# Reading a minibinder's interface with a RelE/ParE toxin

The starting design is an 86-residue helical minibinder that rests mainly on its third helix. Its target is a type II toxin-antitoxin system RelE/ParE family toxin from Alphaproteobacteria.

Target sequence: MRRLVYLQAARRDLMGILDHIAREARDVEAGLRFTAILRQQCARLAALPGTLGTARPELRPDLRSFPCRGYVIFFRYRDNAVEVVNVLHGHRDVIGYFGQDPG

Starting design: MTEFEEIAERLRRAAERAAREAAAEGKPKLEPDSEPGRRLKEKILEGMAELLKKGYTPEAVDDVVEYLLKRQFGPGAGELFDELMQ

Folding the sequences together gives this model.
Amino acid sequence: MRRLVYLQAARRDLMGILDHIAREARDVEAGLRFTAILRQQCARLAALPGTLGTARPELRPDLRSFPCRGYVIFFRYRDNAVEVVNVLHGHRDVIGYFGQDPG
Amino acid sequence: MTEFEEIAERLRRAAERAAREAAAEGKPKLEPDSEPGRRLKEKILEGMAELLKKGYTPEAVDDVVEYLLKRQFGPGAGELFDELMQ
């Protein structure tokens, strides 16, 4: 079982998702329940053996993605850990996001 | 109104009150060691204990508290939360 680590960008992504859903539903608990599902999937990525998700070398050399409930979990394997790098909406321009314009 | 909603609303009101009291003292931000900061910490600890007793995980409890603090205090709410809980 690998250790689960959230990088700072992923922590911000999850809080933003919580905020977005809580505001849309006017219900904080609904936002909490949704992000708990995303966190549980991240925990499964760390707990299950082997390599999971889809390799995304066109975005970053070691980056992998796993879809969950309309979002995409971007993560990588490091030593004995799964590092969650971002959690982005499935319609997000990930090429633009990870490729970022100079400046 | 659910029991979760009552606890969350109590925490929201506590954060709002702490912000008002800091502003009334001319402070640019809430100081964790101030009287308003200590009162907020007490309310947070009470709300967290209540949520844990209702079966919410520690991760969920931390998420909701940080969310409510972020709505009141903006970006740096995580640092504020850490400082309050020391």

Along binder helix 3, Asp63 pairs with target Arg39, while Tyr67 lies against target Met15, Leu18, Asp19, Ala22 and Val28. Binder Phe4 and Tyr56 meet the target around Glu29 and Leu32.

All structures and outcomes here come from computation, not experiment. Each variant is compared with the current lead, the best design so far.

## 1. F4L and Y56Q

Binder Phe4, in helix 1, touches target Val28, Glu29 and Leu32. Binder Tyr56, in a loop, hydrogen-bonds to Glu29 and touches Leu32. Which binds more strongly, variant or start?

Prediction: The start, by far. The variant has no reliable pose. Losing aromatic packing may explain this, but neither edit is tested alone.

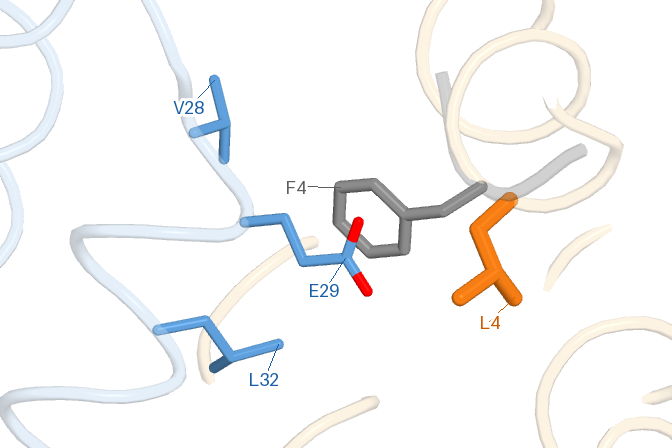
F4L overlaid on the earlier pose, with the old side chain gray, the new one orange and target Val28, Glu29 and Leu32 blue. Dashes in these pictures mark polar contacts in a single prediction; the description keeps to bonds found in a majority of the models.

## 2. D63S

Binder Asp63 forms a salt bridge with target Arg39. Is serine here bad news for binding?

Prediction: Yes, modelled binding suffers badly, and no dependable pose emerges. Short, neutral serine probably cannot replace the charge pairing.

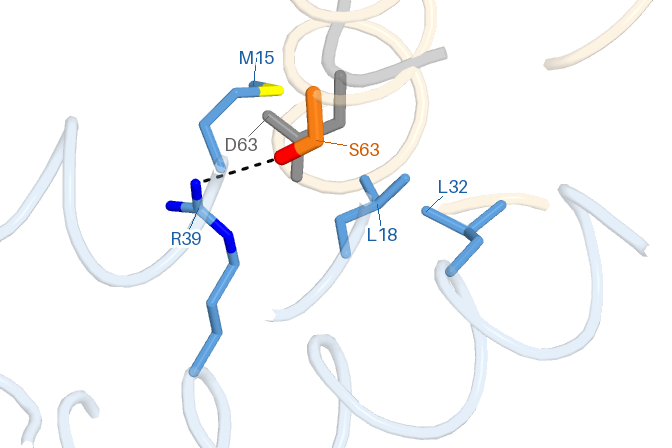
D63S beside target Met15, Leu18, Leu32 and Arg39.

## 3. E59Q

Binder Glu59, in helix 3, makes no lasting target contact. How does glutamine compare?

Prediction: It probably outperforms the start by a wide margin, making this variant the current lead. Gln59 rests against target Arg39, and binder Tyr56 gains packing with target Glu29. Removing a negative charge near binder Asp63 may help this region settle.

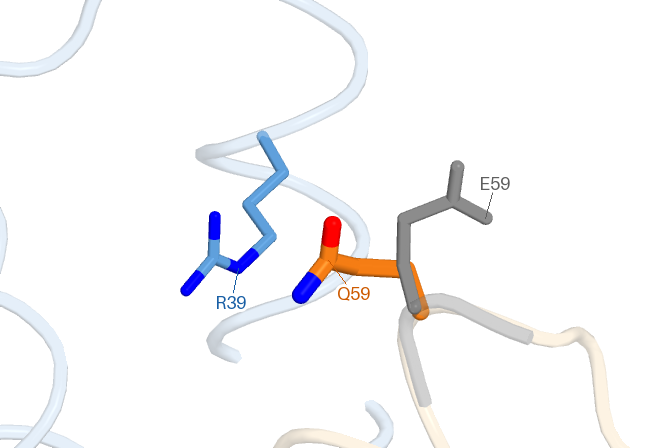
E59Q beside target Arg39.

## 4. Q59D

Binder Gln59 lies against target Arg39. Is aspartate likely to strengthen binding?

Prediction: No, it probably weakens it. Asp59 keeps the contact and even adds a salt bridge, so the contacts do not explain the loss. An acid here may be costly beside binder Asp63.

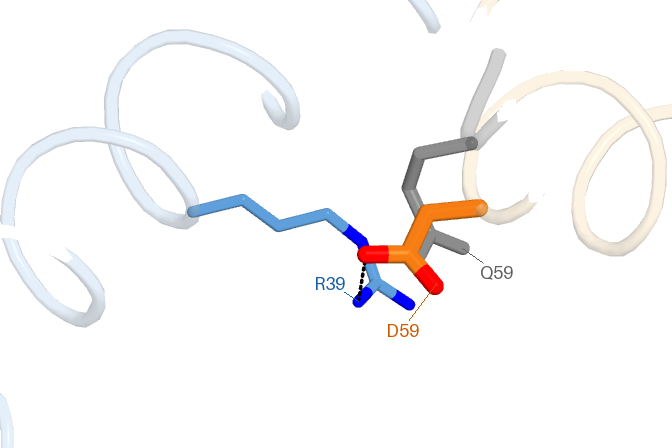
Q59D beside target Arg39.

## 5. Q59K and D63R

Binder Gln59 and Asp63 both engage target Arg39. Is a variant with two basic residues here a better binder?

Prediction: No, it is expected to be much poorer, and its placement is uncertain. Repulsion from Arg39 and loss of the salt bridge are plausible causes.

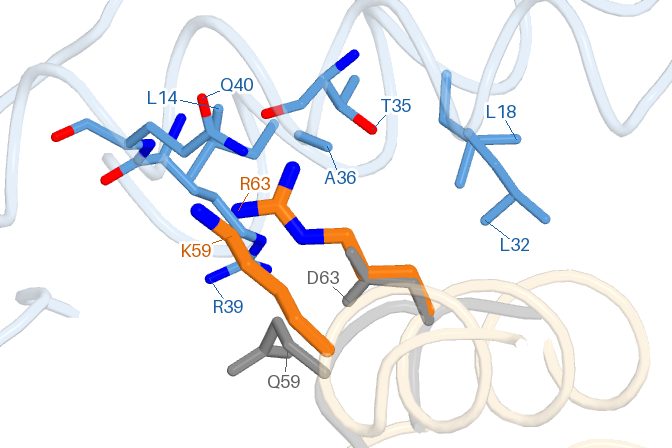
D63R and Q59K overlaid on the earlier pose, near target Leu32, Thr35 and Arg39.

## 6. G47K

Binder Gly47, in helix 2, has no consistent contact with the target. Which ranks higher, lysine or glycine?

Prediction: Glycine, by a long way. The variant cannot be placed with confidence. Contacts offer no explanation, though lysine might disrupt the binder's own helix packing.

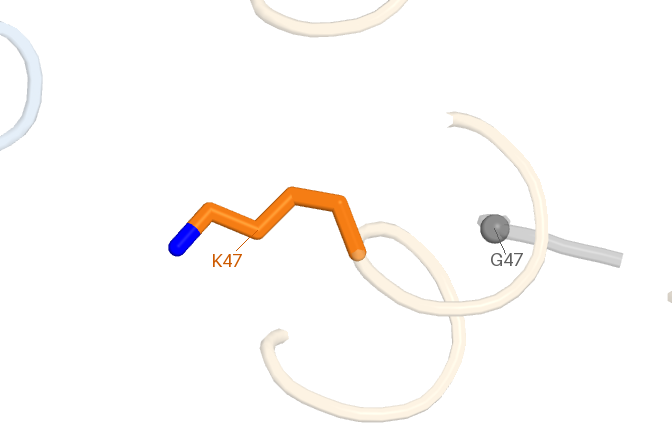
G47K overlaid on the earlier pose, with no target residue near enough to draw.

## 7. K70F

Binder Lys70, in helix 3, touches target Met15. Does phenylalanine hurt binding?

Prediction: No, computed binding rises, and the edit joins the current lead. Phe70 contacts target Met15 and Asp19. Binder Tyr67 trades its Met15 contact for a hydrogen bond to Asp19, and binder Glu79 reaches target Gln8. The ring probably covers the nonpolar methionine better.

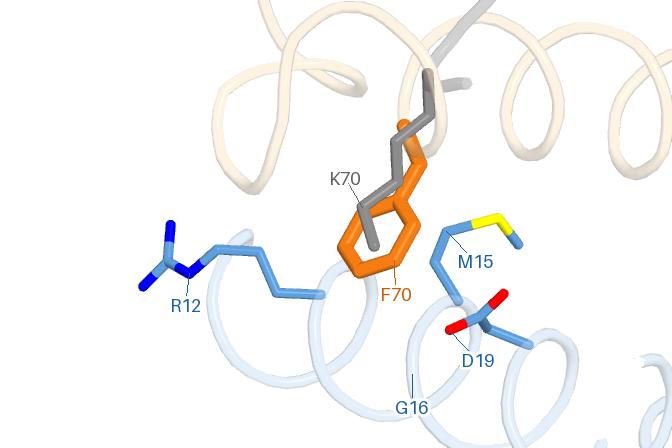
K70F beside target Arg12, Met15, Gly16 and Asp19.

## 8. Y56R and E66I

Binder Tyr56 hydrogen-bonds to and rests on target Glu29. Binder Glu66, in helix 3, pairs with target Arg11 and touches Met15. How does this variant fare?

Prediction: It probably underperforms the current lead. Arg56 forms a salt bridge with Glu29, while Ile66 keeps Met15 but loses Arg11. The new charge pair may not repay the lost one and the missing ring.

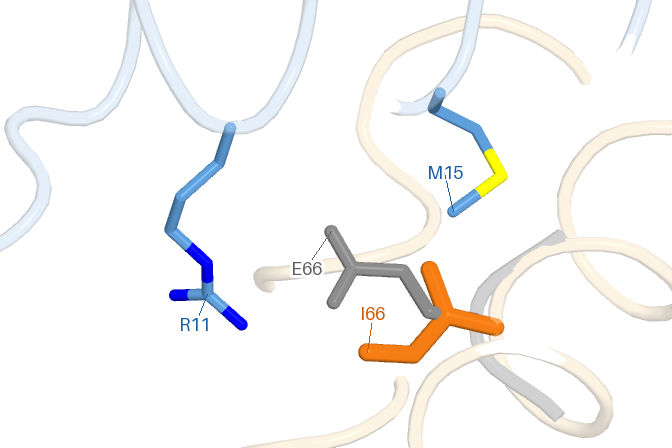
E66I beside target Arg11 and Met15.

## 9. F4I and Q59E

Binder Phe4 spans target Val28, Glu29 and Leu32, and binder Gln59 meets target Arg39. Are these edits likely to tighten binding?

Prediction: No, they probably weaken it greatly. Ile4 retains only Glu29, Glu59 loses Arg39, and binder Glu5 approaches the similarly charged target Asp27. Either edit could contribute, and variant 3 already disfavors Glu59.

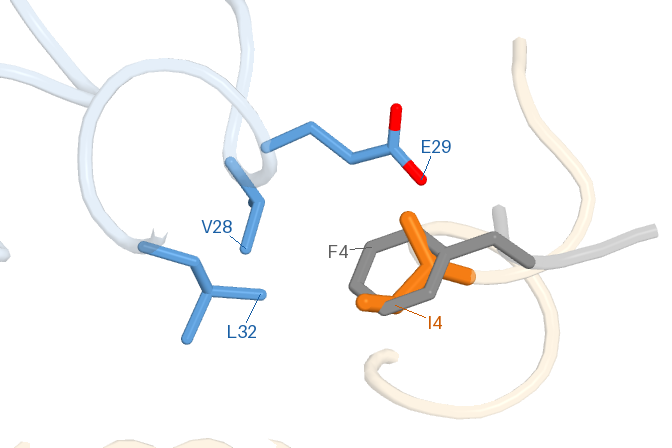
F4I beside target Val28, Glu29 and Leu32.

## 10. F4M and Y67W

Binder Phe4 covers that same patch. Binder Tyr67 touches target Leu18, Asp19 and Val28, hydrogen-bonding to Asp19. Do these edits make a better binder?

Prediction: Yes, the variant is modelled as better, and both edits are carried forward. Met4 keeps target Val28 and Glu29, Trp67 preserves tyrosine's contacts, and binder Asp63 gains target Met15. The larger ring may fill the surface better, but the credit cannot be divided.

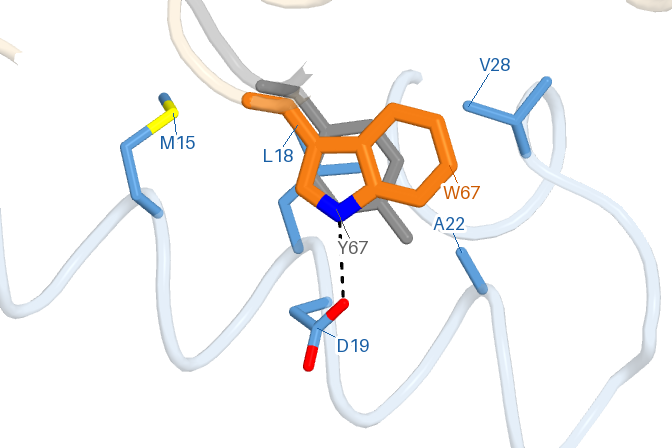
Y67W beside target Met15, Leu18, Asp19, Ala22 and Val28.

## 11. Q59E and W67Y

Binder Gln59 touches target Arg39, while binder Trp67 covers target Leu18, Asp19 and Val28. Which binds more strongly, variant or current lead?

Prediction: The current lead appears far stronger. Both new residues keep those contacts, though binder Asp63 loses target Met15. Given variant 3, Glu59 may account for much of the drop.

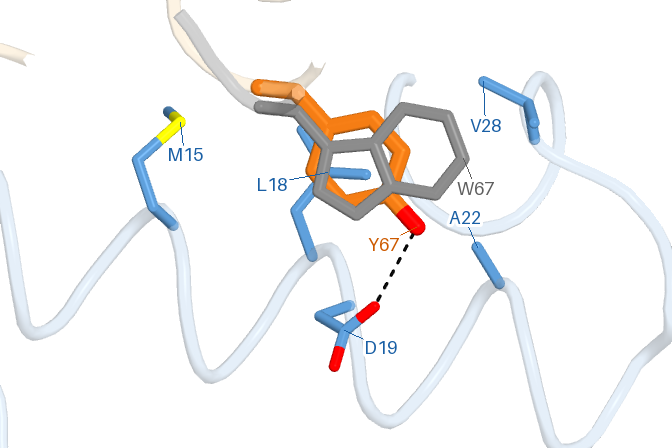
W67Y beside target Leu18, Asp19 and Val28.

## 12. W67F and F81R

Binder Trp67 hydrogen-bonds to target Asp19, and binder Phe81, in helix 4, only grazes target Arg11. Do these edits spell trouble?

Prediction: Yes, predicted binding falls. Phe67 keeps the packing but cannot donate the hydrogen bond, and Arg81 still only skims Arg11. The missing bond is a plausible cause, though Arg81 could also matter.

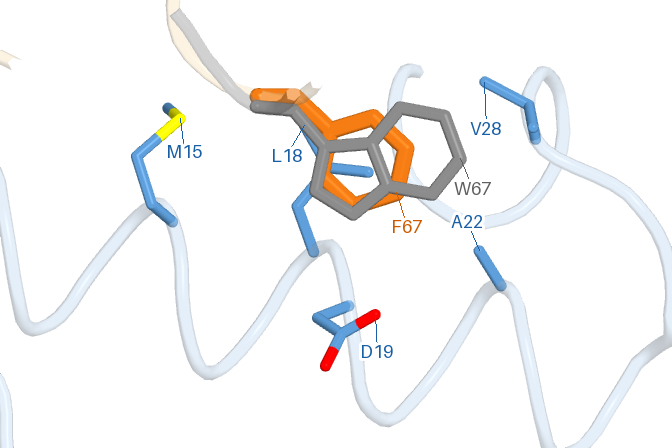
W67F beside target Leu18, Asp19 and Val28.

## 13. E66F

Binder Glu66 forms a salt bridge with target Arg11 and leans on Met15. What effect does phenylalanine have?

Prediction: The variant probably falls far behind. Phe66 touches both residues without the salt bridge. Binder Gly78 loses its backbone hydrogen bond to Arg11, and binder Pro75 loses target Arg12. Glu66 may hold Arg11 in place for neighboring contacts.

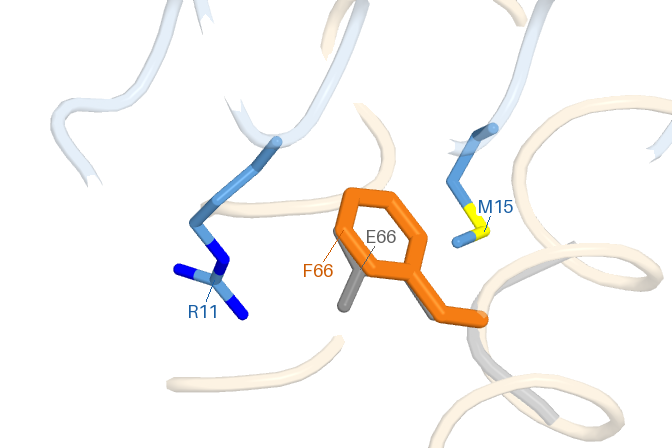
E66F beside target Arg11 and Met15.

## 14. P75E and E79T

Binder Pro75, in a loop, touches target Arg12, and binder Glu79, in helix 4, touches target Gln8. Is stronger binding likely?

Prediction: No, the edits are probably neutral and are not kept. Glu75 still meets Arg12, while Thr79 just brushes Gln8, suggesting a tolerant edge.

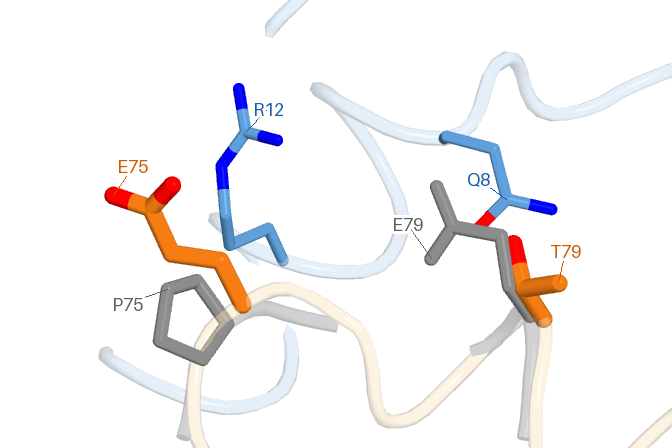
E79T and P75E beside target Gln8 and Arg12.

## 15. R71T

Binder Arg71, in helix 3, hardly reaches target Asp19. Does threonine make a better binder?

Prediction: No, the two are computed to be on par, so arginine stays. Thr71 grazes target Asp19 and Arg23, probably too lightly to matter.

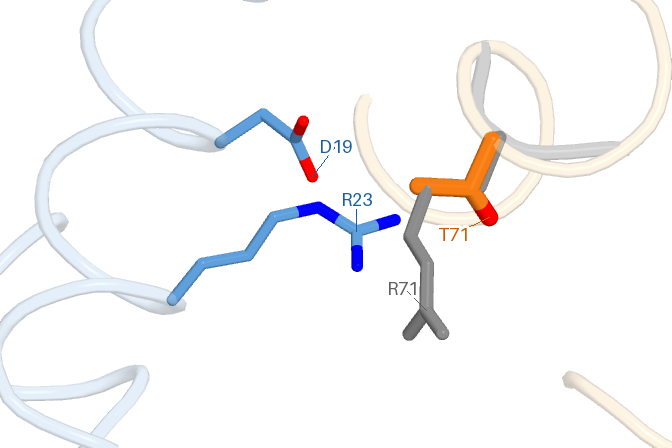
R71T beside target Asp19 and Arg23.

## 16. M4W

Binder Met4 rests on target Val28 and Glu29. Which gives stronger binding, tryptophan or methionine?

Prediction: Methionine is expected to. Trp4 keeps only Val28, and binder Tyr56 loses its packing against Glu29. The bulky ring may fit this corner poorly.

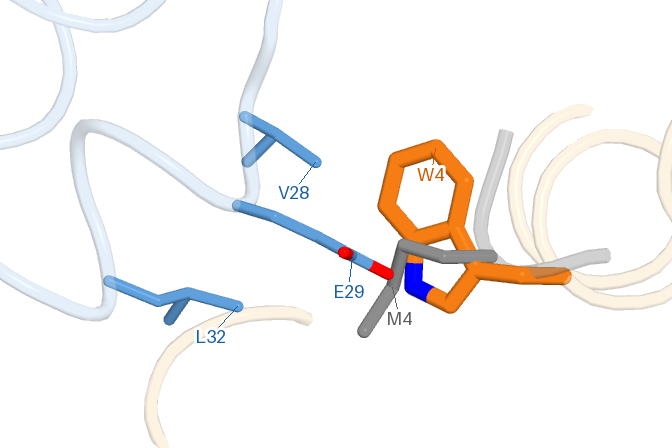
M4W beside target Val28, Glu29 and Leu32.

## 17. F70K

In the current lead, binder Phe70 covers target Met15 and Gly16. Is returning to lysine bad news?

Prediction: Yes, modelled binding drops sharply. Lys70 keeps Met15 and forms a salt bridge with target Asp19, but binder Asp63, Pro75 and Glu79 lose packing contacts. Aromatic coverage seems worth more here than a charge pair.

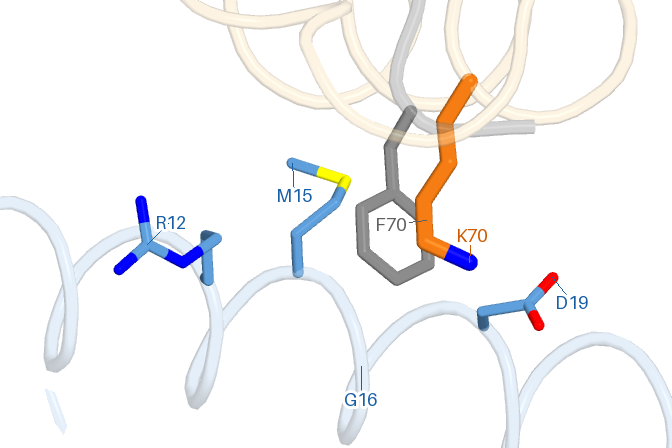
F70K beside target Arg12, Met15, Gly16 and Asp19.

## 18. V64L

Binder Val64, in helix 3, lightly brushes target Val28 and Leu32. How does leucine measure up?

Prediction: It probably matches the current lead and is not kept. Binder Met4 gains Leu32, but Leu64's contacts remain marginal, which may explain the tie.

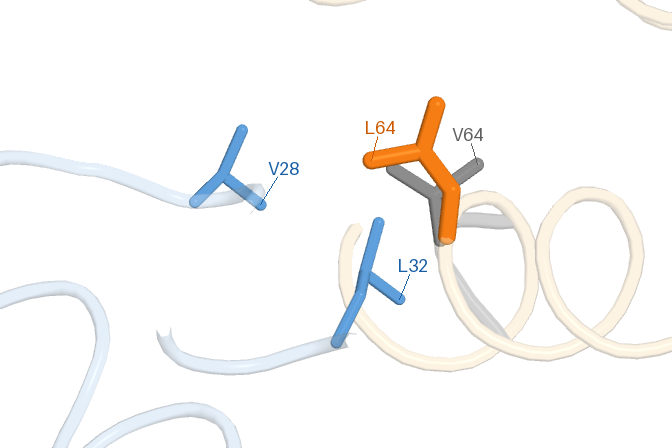
V64L beside target Val28 and Leu32.

## What this target wants

The best design is variant 10, carrying F4M, E59Q, Y67W and K70F. It is predicted to bind far better than the start, with a confidently modelled interface.

Final design: MTEMEEIAERLRRAAERAAREAAAEGKPKLEPDSEPGRRLKEKILEGMAELLKKGYTPQAVDDVVEWLLFRQFGPGAGELFDELMQ

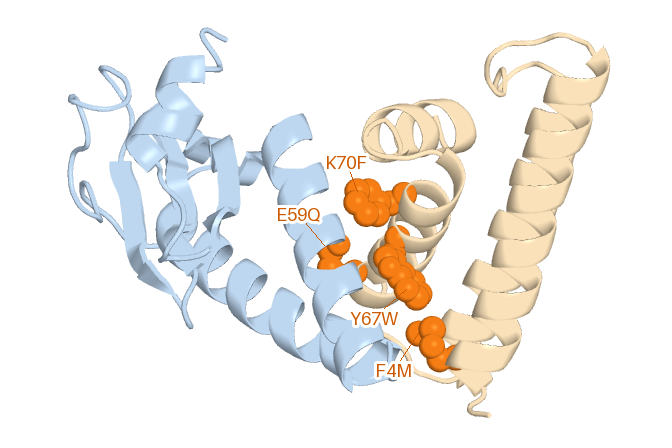
The final complex, with the target pale blue, the binder pale orange and side chains changed from the start as orange spheres.

The predictions favor a binder whose helix 3 combines acids with aromatic rings. Binder Asp63 and Glu66 pair with target Arg39 and Arg11, and position 59 does best with neutral glutamine. Binder Phe70 covers target Met15, while position 67 seems to suit a ring that can also hydrogen-bond to target Asp19. Around target Val28 and Glu29, the favored designs use methionine or phenylalanine at binder position 4, together with Tyr56.

The predictions argue against removing either arginine-pairing acid, or placing an acid at binder position 59, lysine at 47 or 70, or tryptophan at 4. They tolerate the edits tried at 64, 71, 75 and 79. A new salt bridge is not enough to earn a better prediction: variants 4, 8 and 17 each gain one and still rank lower.